A tryptophan on one of the target's strands, flanked by leucine, valine and isoleucine side chains, is the most distinctive residue of this site. The target is a bacterial DUF3225 domain-containing protein, possibly just one domain of it, and its partner is a 63-residue minibinder.

Target sequence: MFWDSSHAVRFGAAENLYGSEEISAFRRARPGVNLARTINRLEIVTFGRDFGSVTLEFSRELAGRTIHGRQSQCWVRLNEGWRIVSAHVSLLP

Starting binder: SKLKAAAELLKEVLKAFYKSQNLKATVTVTGSRLTVTTAEGTKITLYAADGDEELEVEEEEEN

The predicted pose of the binder on its target:
């Protein structure tokens, strides 16, 4: 889903990943550990036919607690389909 | 129409987004309104908006 490029970037709540190789390695080290999350609010705006800005709030349950967070993502349509070129996740205190 | 094209584009991005989240979701388009329903029953409503054009004007009062 991420753009296969050294210029793709993902900032997670606890990690900074530069390039598709780091992003892929991180995902392989954490297979299937993502808990179900609820998308509570979502804003998507497109510019032209090949760019989308996705901004969202989410929540998930962990050990009986509700964790709240947000994410922003830049998407581009490439020949192989839609790809994330940058993403930033942060948790609320 | 431009509004229909914007709604179809938004639907594509929504589907790609929910797939990226590993969430099953159904996206229904009615005019410029998109409703996303997840398997857990959460429902989100979005309205098509093109950043190059001010499509939200048609939604509120002029049309």
């Amino acid at each position: 889903m991420f753009w296969d490029s050294s210029h793709a970037v993902r900032f997670g709540a606890a990690e900074n990943l530069y390039g598709s190789e780091e992003i892929s390695a991180f995902r392989r080290a954490r297979p299937g550990v993502n808990l179900a999350r609820t998308i509570n609010r979502l804003e998507i705006v497109t510019f032209g036919r090949d760019f989308g800005s996705v901004t969202l709030e989410f929540s998930r349950e962990l050990a009986g607690r509700t964790i709240h967070g947000r994410q922003s993502q830049c998407w581009v349509r490439l020949n192989e389909g839609w790809r994330i070129v940058s993403a930033h996740v942060s948790l609320l205190p | 129409s431009k509004l229909k094209a914007a709604a179809e584009l938004l639907k594509e991005v929504l589907k790609a987004f929910y797939k990226s989240q590993n969430l099953k979701a159904t996206v229904t388009v009615t005019g410029s309104r998109l409703t996303v329903t997840t398997a857990e029953g959460t429902k989100i409503t979005l309205y098509a908006a093109d950043g190059d054009e001010e499509l939200e004007v048609e939604e509120e009062e002029e049309n």

Every structure and outcome here comes from prediction rather than measurement. Each mutant is built on the best design so far, called the template, and compared with it. Mutations always belong to the binder.

Q: Ala16, in the binder's first helix, rests against target Trp75. In the computational model, does A16L tighten or loosen the complex?

A: It loosens the modelled complex. Leucine reaches target Trp82 as well as Trp75, and several neighbours gain contacts, but binder Phe17 loses Trp75. The larger side chain may crowd Phe17 away from that ring.

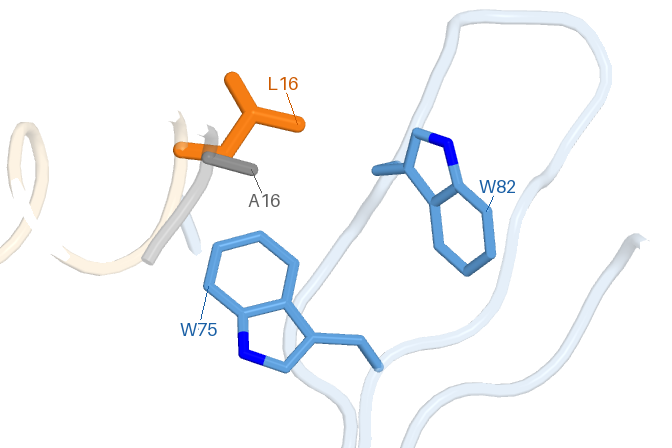
A16L beside target Trp75 and Trp82, with the old side chain gray, the new one orange and the target's residues blue. The close-ups each come from a single predicted structure, whose polar contacts are dashed; the text counts only contacts that most of the models share.

Q: Helix residue Glu12 forms a salt bridge with target Arg77 and a hydrogen bond to Trp82. In the binder's loops, Glu40 has no lasting contact and Asp50 grazes target Thr46. Suppose E12D+E40W+D50L were present. Would this become a poorer binder?

A: Yes, a poorer one by prediction, with no reliable placement on the target. Aspartate may be too short for Glu12's partners, but the three mutations cannot be judged separately.

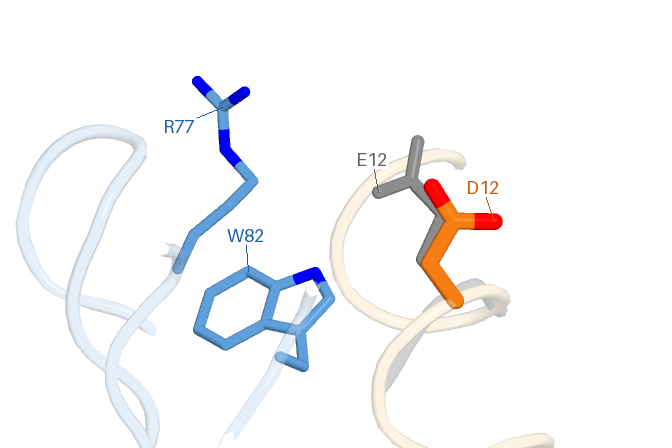
E12D with target Arg77 and Trp82.

Q: Binder Glu40 sits in a loop without a steady partner. Does E40S show enhanced predicted affinity over the template?

A: No, comparable. Serine finds no partner either, and the lost charge seems to matter little.

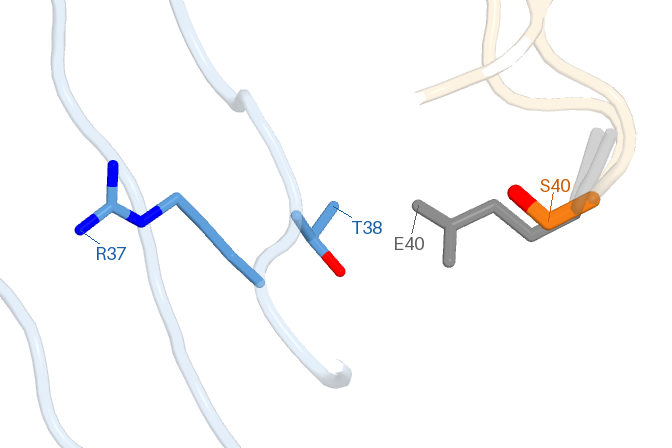
E40S near target Arg37 and Thr38.

Q: Consider L46Y, in the binder's third strand, where leucine lies against target Leu42. Does it raise, lower or preserve predicted binding?

A: It lowers it. Tyrosine still touches Leu42, so the contacts leave the loss unexplained. A rigid ring with a polar tip may fit this greasy spot less well.

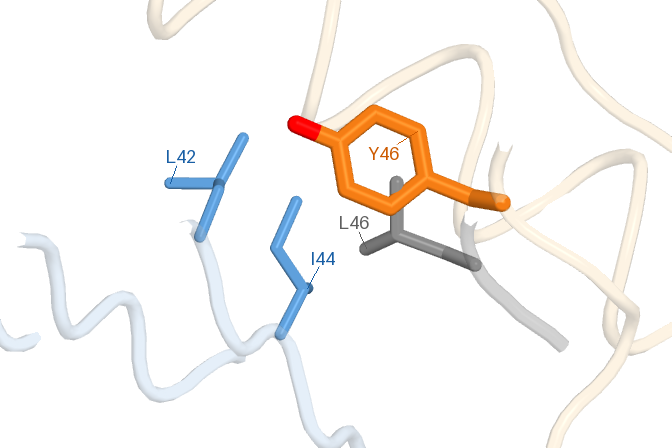
L46Y with target Leu42 and Ile44.

Q: Lys19, on the binder's helix, only brushes target Met1. Would K19Q be expected to bind better or worse than the template?

A: Neither; about the same. Glutamine brushes Met1 just as lightly, suggesting little need for a positive charge here.

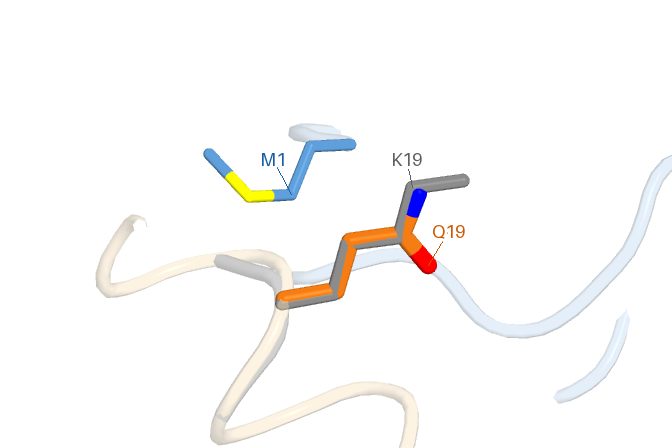
K19Q beside target Met1.

Q: Gln21, at the end of the binder's helix, hydrogen bonds to target Arg37. Does Q21E tighten or loosen the modelled complex?

A: Neither; it holds about as well as before. The hydrogen bond becomes a salt bridge, but the cost of drawing charged groups out of water may offset the attraction.

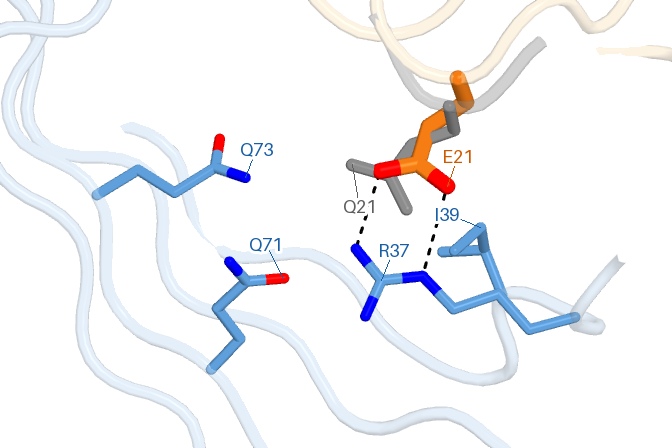
Q21E among target Arg37, Ile39, Gln71 and Gln73.

Q: The binder's loop residue Asp50 makes glancing contact with target Thr46. Suppose D50W were present. Would predicted binding be poorer?

A: Yes, poorer. Tryptophan lies against target Arg49 and binder Leu14 gains Leu42, but binder Asp52 loses its hydrogen bond to the backbone of target Gly48. The bulky ring probably disturbs the loop.

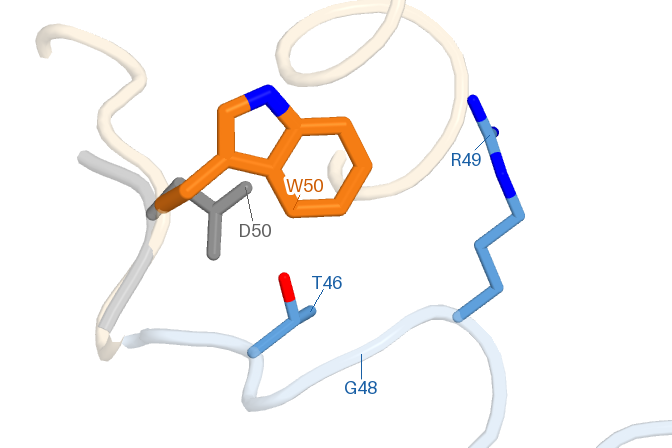
D50W with target Thr46, Gly48 and Arg49.

Q: Binder Glu40 has no consistent hold on the target. Does E40D show enhanced affinity in the model?

A: Yes, enhanced, and this mutant becomes the template. Aspartate hydrogen bonds to target Thr38. Its shorter, less flexible side chain plausibly holds the carboxylate where glutamate does not, while serine lacks that group altogether.

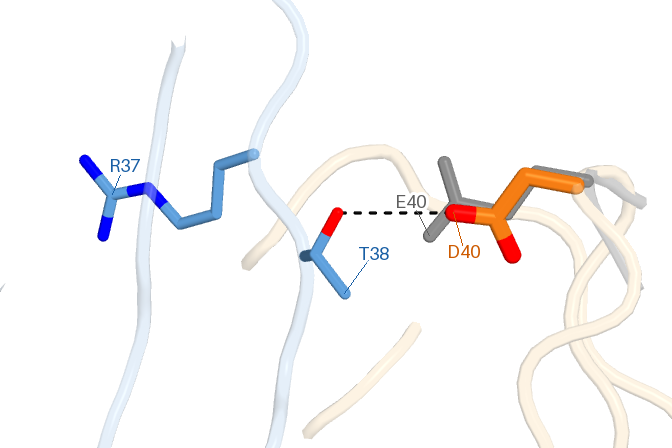
E40D near target Arg37 and Thr38.

Q: On the binder's helix, Phe17 nestles among target Ile39, Leu42, Val54, Leu56, Gln73 and Trp75, and Ser20 touches Trp75. Loop residue Gly51 shares a backbone hydrogen bond with target Thr46. Does F17V+S20W+G51T raise, lower or preserve predicted binding?

A: It lowers it, and the binder sits differently. Val17 keeps only Ile39, while Trp20 and Thr51 have no steady contacts. Emptying the phenylalanine's hydrophobic pocket is a likely cause, though no mutant tests it alone.

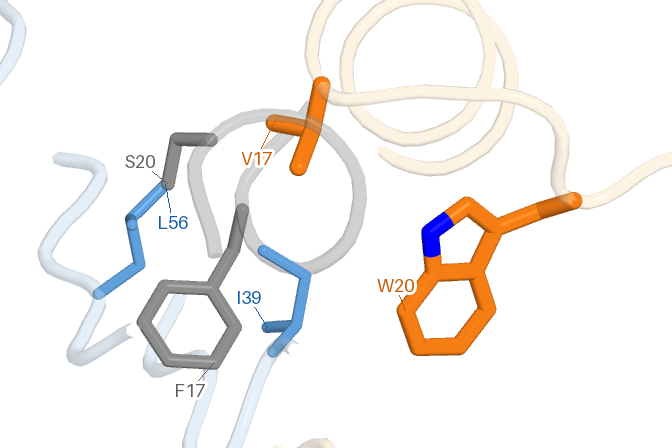
F17V and S20W with target Ile39 and Leu56, the old binder laid onto the new pose.

Q: In the helix, Leu10 touches target Ile44 and Gln21 hydrogen bonds to Arg37; the binder's loop residue Leu55 leans on target Phe47. Would L10F+Q21T+L55A bind better or worse in the model?

A: Worse than the template, and in a different pose. Phe10 meets target Leu42 and Ile44, but Thr21 and Ala55 lose their partners. These shorter side chains may no longer reach, although blame cannot be assigned to any one mutation.

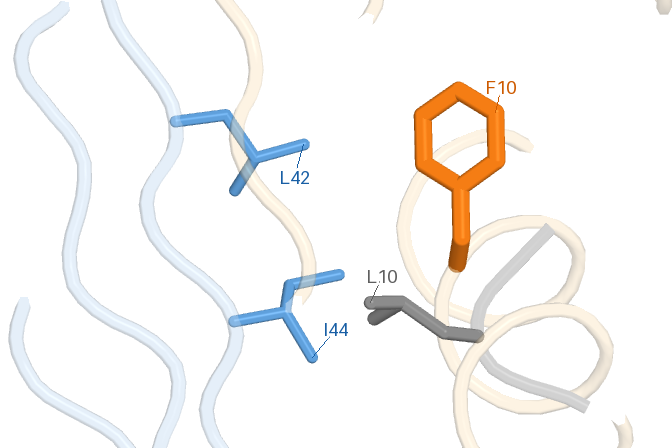
L10F with target Leu42 and Ile44, the old binder laid onto the new pose.

Q: Asn22, in the loop after the binder's helix, makes no lasting contact. Does N22S tighten or loosen the computed complex?

A: Neither. Serine also stays clear of the target, so one small polar residue seems to serve as well as another.

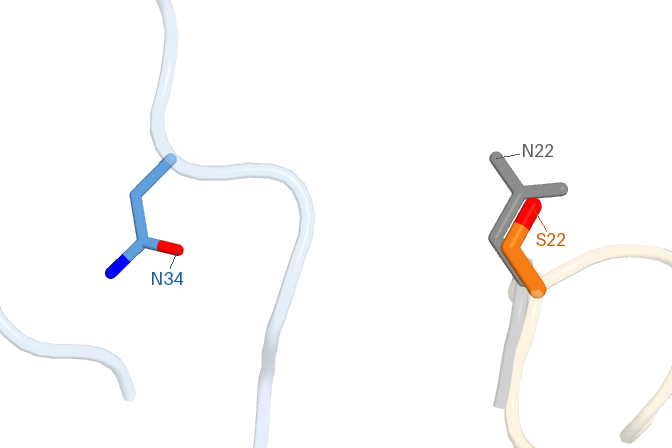
N22S near target Asn34.

Q: Val13, in the middle of the binder's helix, touches target Ile44 and Trp82. Suppose V13L were present. Would this become a poorer binder?

A: No, a far better one by prediction, and it is the new template. Leucine keeps both partners and adds Trp75, probably filling space that valine leaves empty; it also favors helices more than valine does.

The neighbours adjust. Binder Leu10 takes over target Thr46 from Leu9, Asp40 settles against target Thr38, and binder Thr42 hydrogen bonds to the backbone of target Ile39. Binder Glu12 loses its hydrogen bond to Trp82, and Tyr18 leaves Ile39.

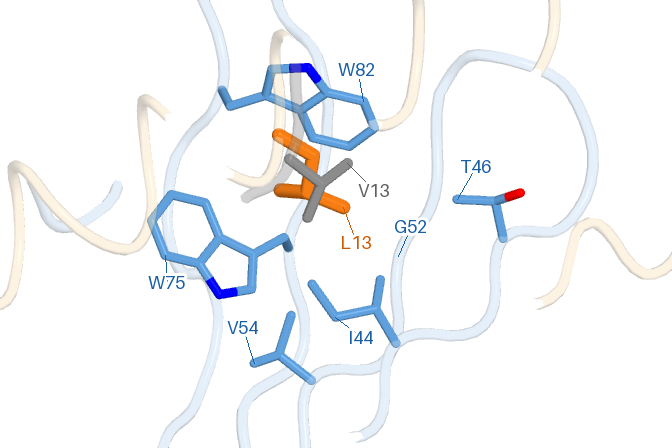
V13L among target Ile44, Thr46, Gly52, Val54, Trp75 and Trp82.

Q: Binder Leu10 now touches target Ile44 and Thr46, Gln21 hydrogen bonds to Arg37, and loop residue Ala25 has no steady partner. Does L10F+Q21E+A25V show enhanced predicted affinity?

A: No, greatly diminished, and the binder shifts. Phe10 contacts target Leu42 and Ile44, while Glu21 and Val25 engage nothing consistently. Binder Ala5 and Leu9 find new partners, but Leu13 loses target Trp82 and Leu14 loses Ile44.

The helix seems to slip from its seat. Q21E alone is neutral on the earlier template, so the cause may be another mutation or the combination.

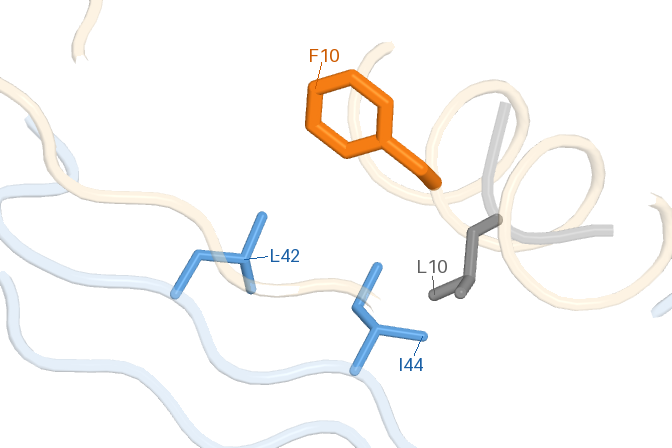
L10F with target Leu42 and Ile44, the old binder laid onto the new pose.

Q: Consider L10F+L23K+T45R. Leu10 touches target Ile44 and Thr46, and loop residue Leu23 touches Ile39. Thr45, in the third strand, pairs with the backbone of target Leu42 and Ile44, and both touches and hydrogen bonds to Glu43. Is predicted binding raised, lowered or preserved?

A: Raised, and all three mutations join the template. Phe10 keeps leucine's partners. Lys23 retains Ile39 and hydrogen bonds to the backbone of target Arg37. Arg45 preserves the strand pairing and forms a salt bridge with Glu43, despite the like charge of target Arg41 nearby. Binder Gln21 gains Ile39, Asn22 gains target Leu35, and Asp40 trades its hydrogen bond to Thr38 for one to the Ile39 backbone.

Long, basic side chains can pack with their stems and bond with their tips, which may explain the gain, though no mutation is isolated. L10F also appears in two weaker mutants, so its own effect remains open.

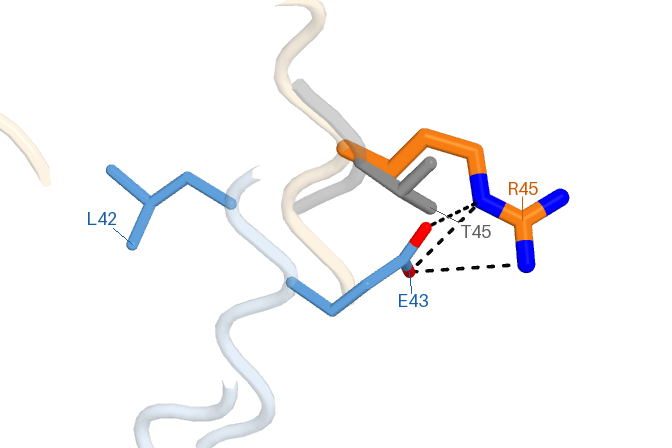
T45R with target Leu42 and Glu43.

Q: Ala49, in the loop after the binder's third strand, shares a backbone hydrogen bond with target Thr46 and touches Phe47. Would A49L be expected to bind better or worse?

A: Worse than the template. Leucine merely grazes Thr46, giving up both interactions, and binder Asn22 loses target Leu35. The extra bulk probably keeps the backbones apart.

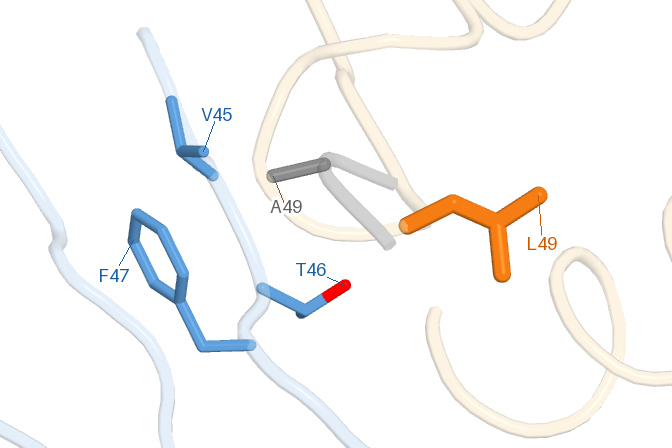
A49L with target Val45, Thr46 and Phe47.

Q: Thr42, in the binder's third strand, hydrogen bonds to the backbone of target Ile39 and touches Ile39 and Arg41. Does T42A tighten or loosen the modelled complex?

A: Neither, and the template keeps threonine. Alanine touches target Ile39 and Asn40 without the hydrogen bond, which apparently contributes little.

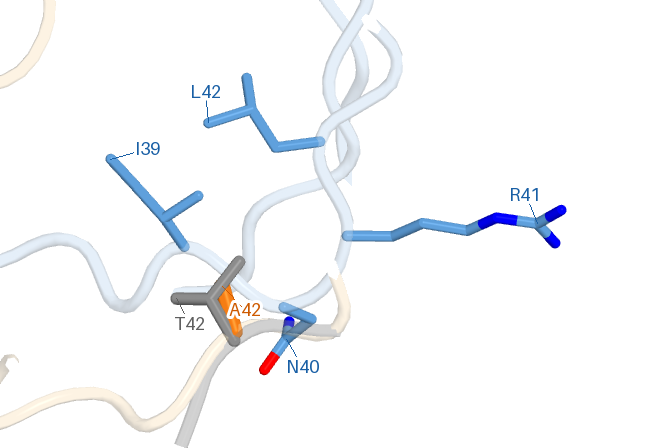
T42A with target Ile39, Asn40, Arg41 and Leu42.

The best design overall carries L10F+V13L+L23K+E40D+T45R. It is predicted to bind far better than the starting binder, with a confidently modelled interface.

Final binder: SKLKAAAELFKELLKAFYKSQNKKATVTVTGSRLTVTTADGTKIRLYAADGDEELEVEEEEEN

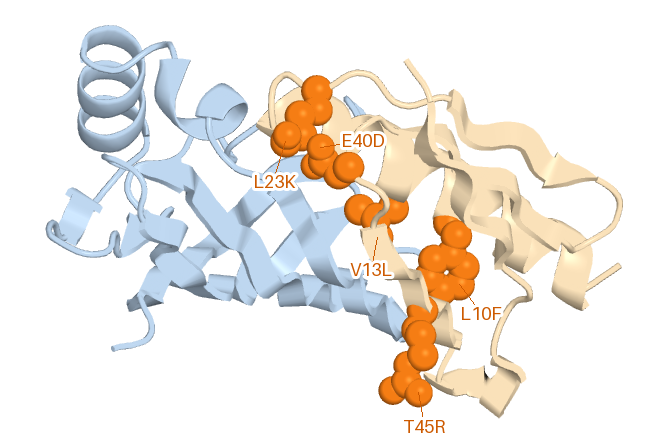
The whole final complex, with the target pale blue, the binder pale orange and side chains that differ from the start as orange spheres.

What does this target want from a binder? The predictions favor a helix that lays hydrophobic side chains over target Ile44, Trp75 and Trp82. Leucine at binder position 13 gives the clearest gain, and Phe17 fills the neighbouring pocket around target Leu42, Val54 and Leu56. Binder Leu9, Phe10, Leu14 and Tyr18 complete this face.

They also favor a strand whose backbone, through binder Lys43, Arg45, Tyr47 and Ala49, pairs with the target from Asn40 to Thr46. Around it, the model prefers a short acid at binder position 40, near target Thr38 and Ile39. Lys23 near target Arg37 and Arg45 facing Glu43 are supported only together with Phe10. Binder positions 19, 21, 22 and 42 each tolerate the modest substitution tested there alone.

The predictions discourage extra bulk at binder positions 16, 46, 49 and 50, and suggest caution over shrinking Phe17. A larger side chain seems to help where it fills a gap, and to hurt where it displaces a neighbour or a backbone hydrogen bond.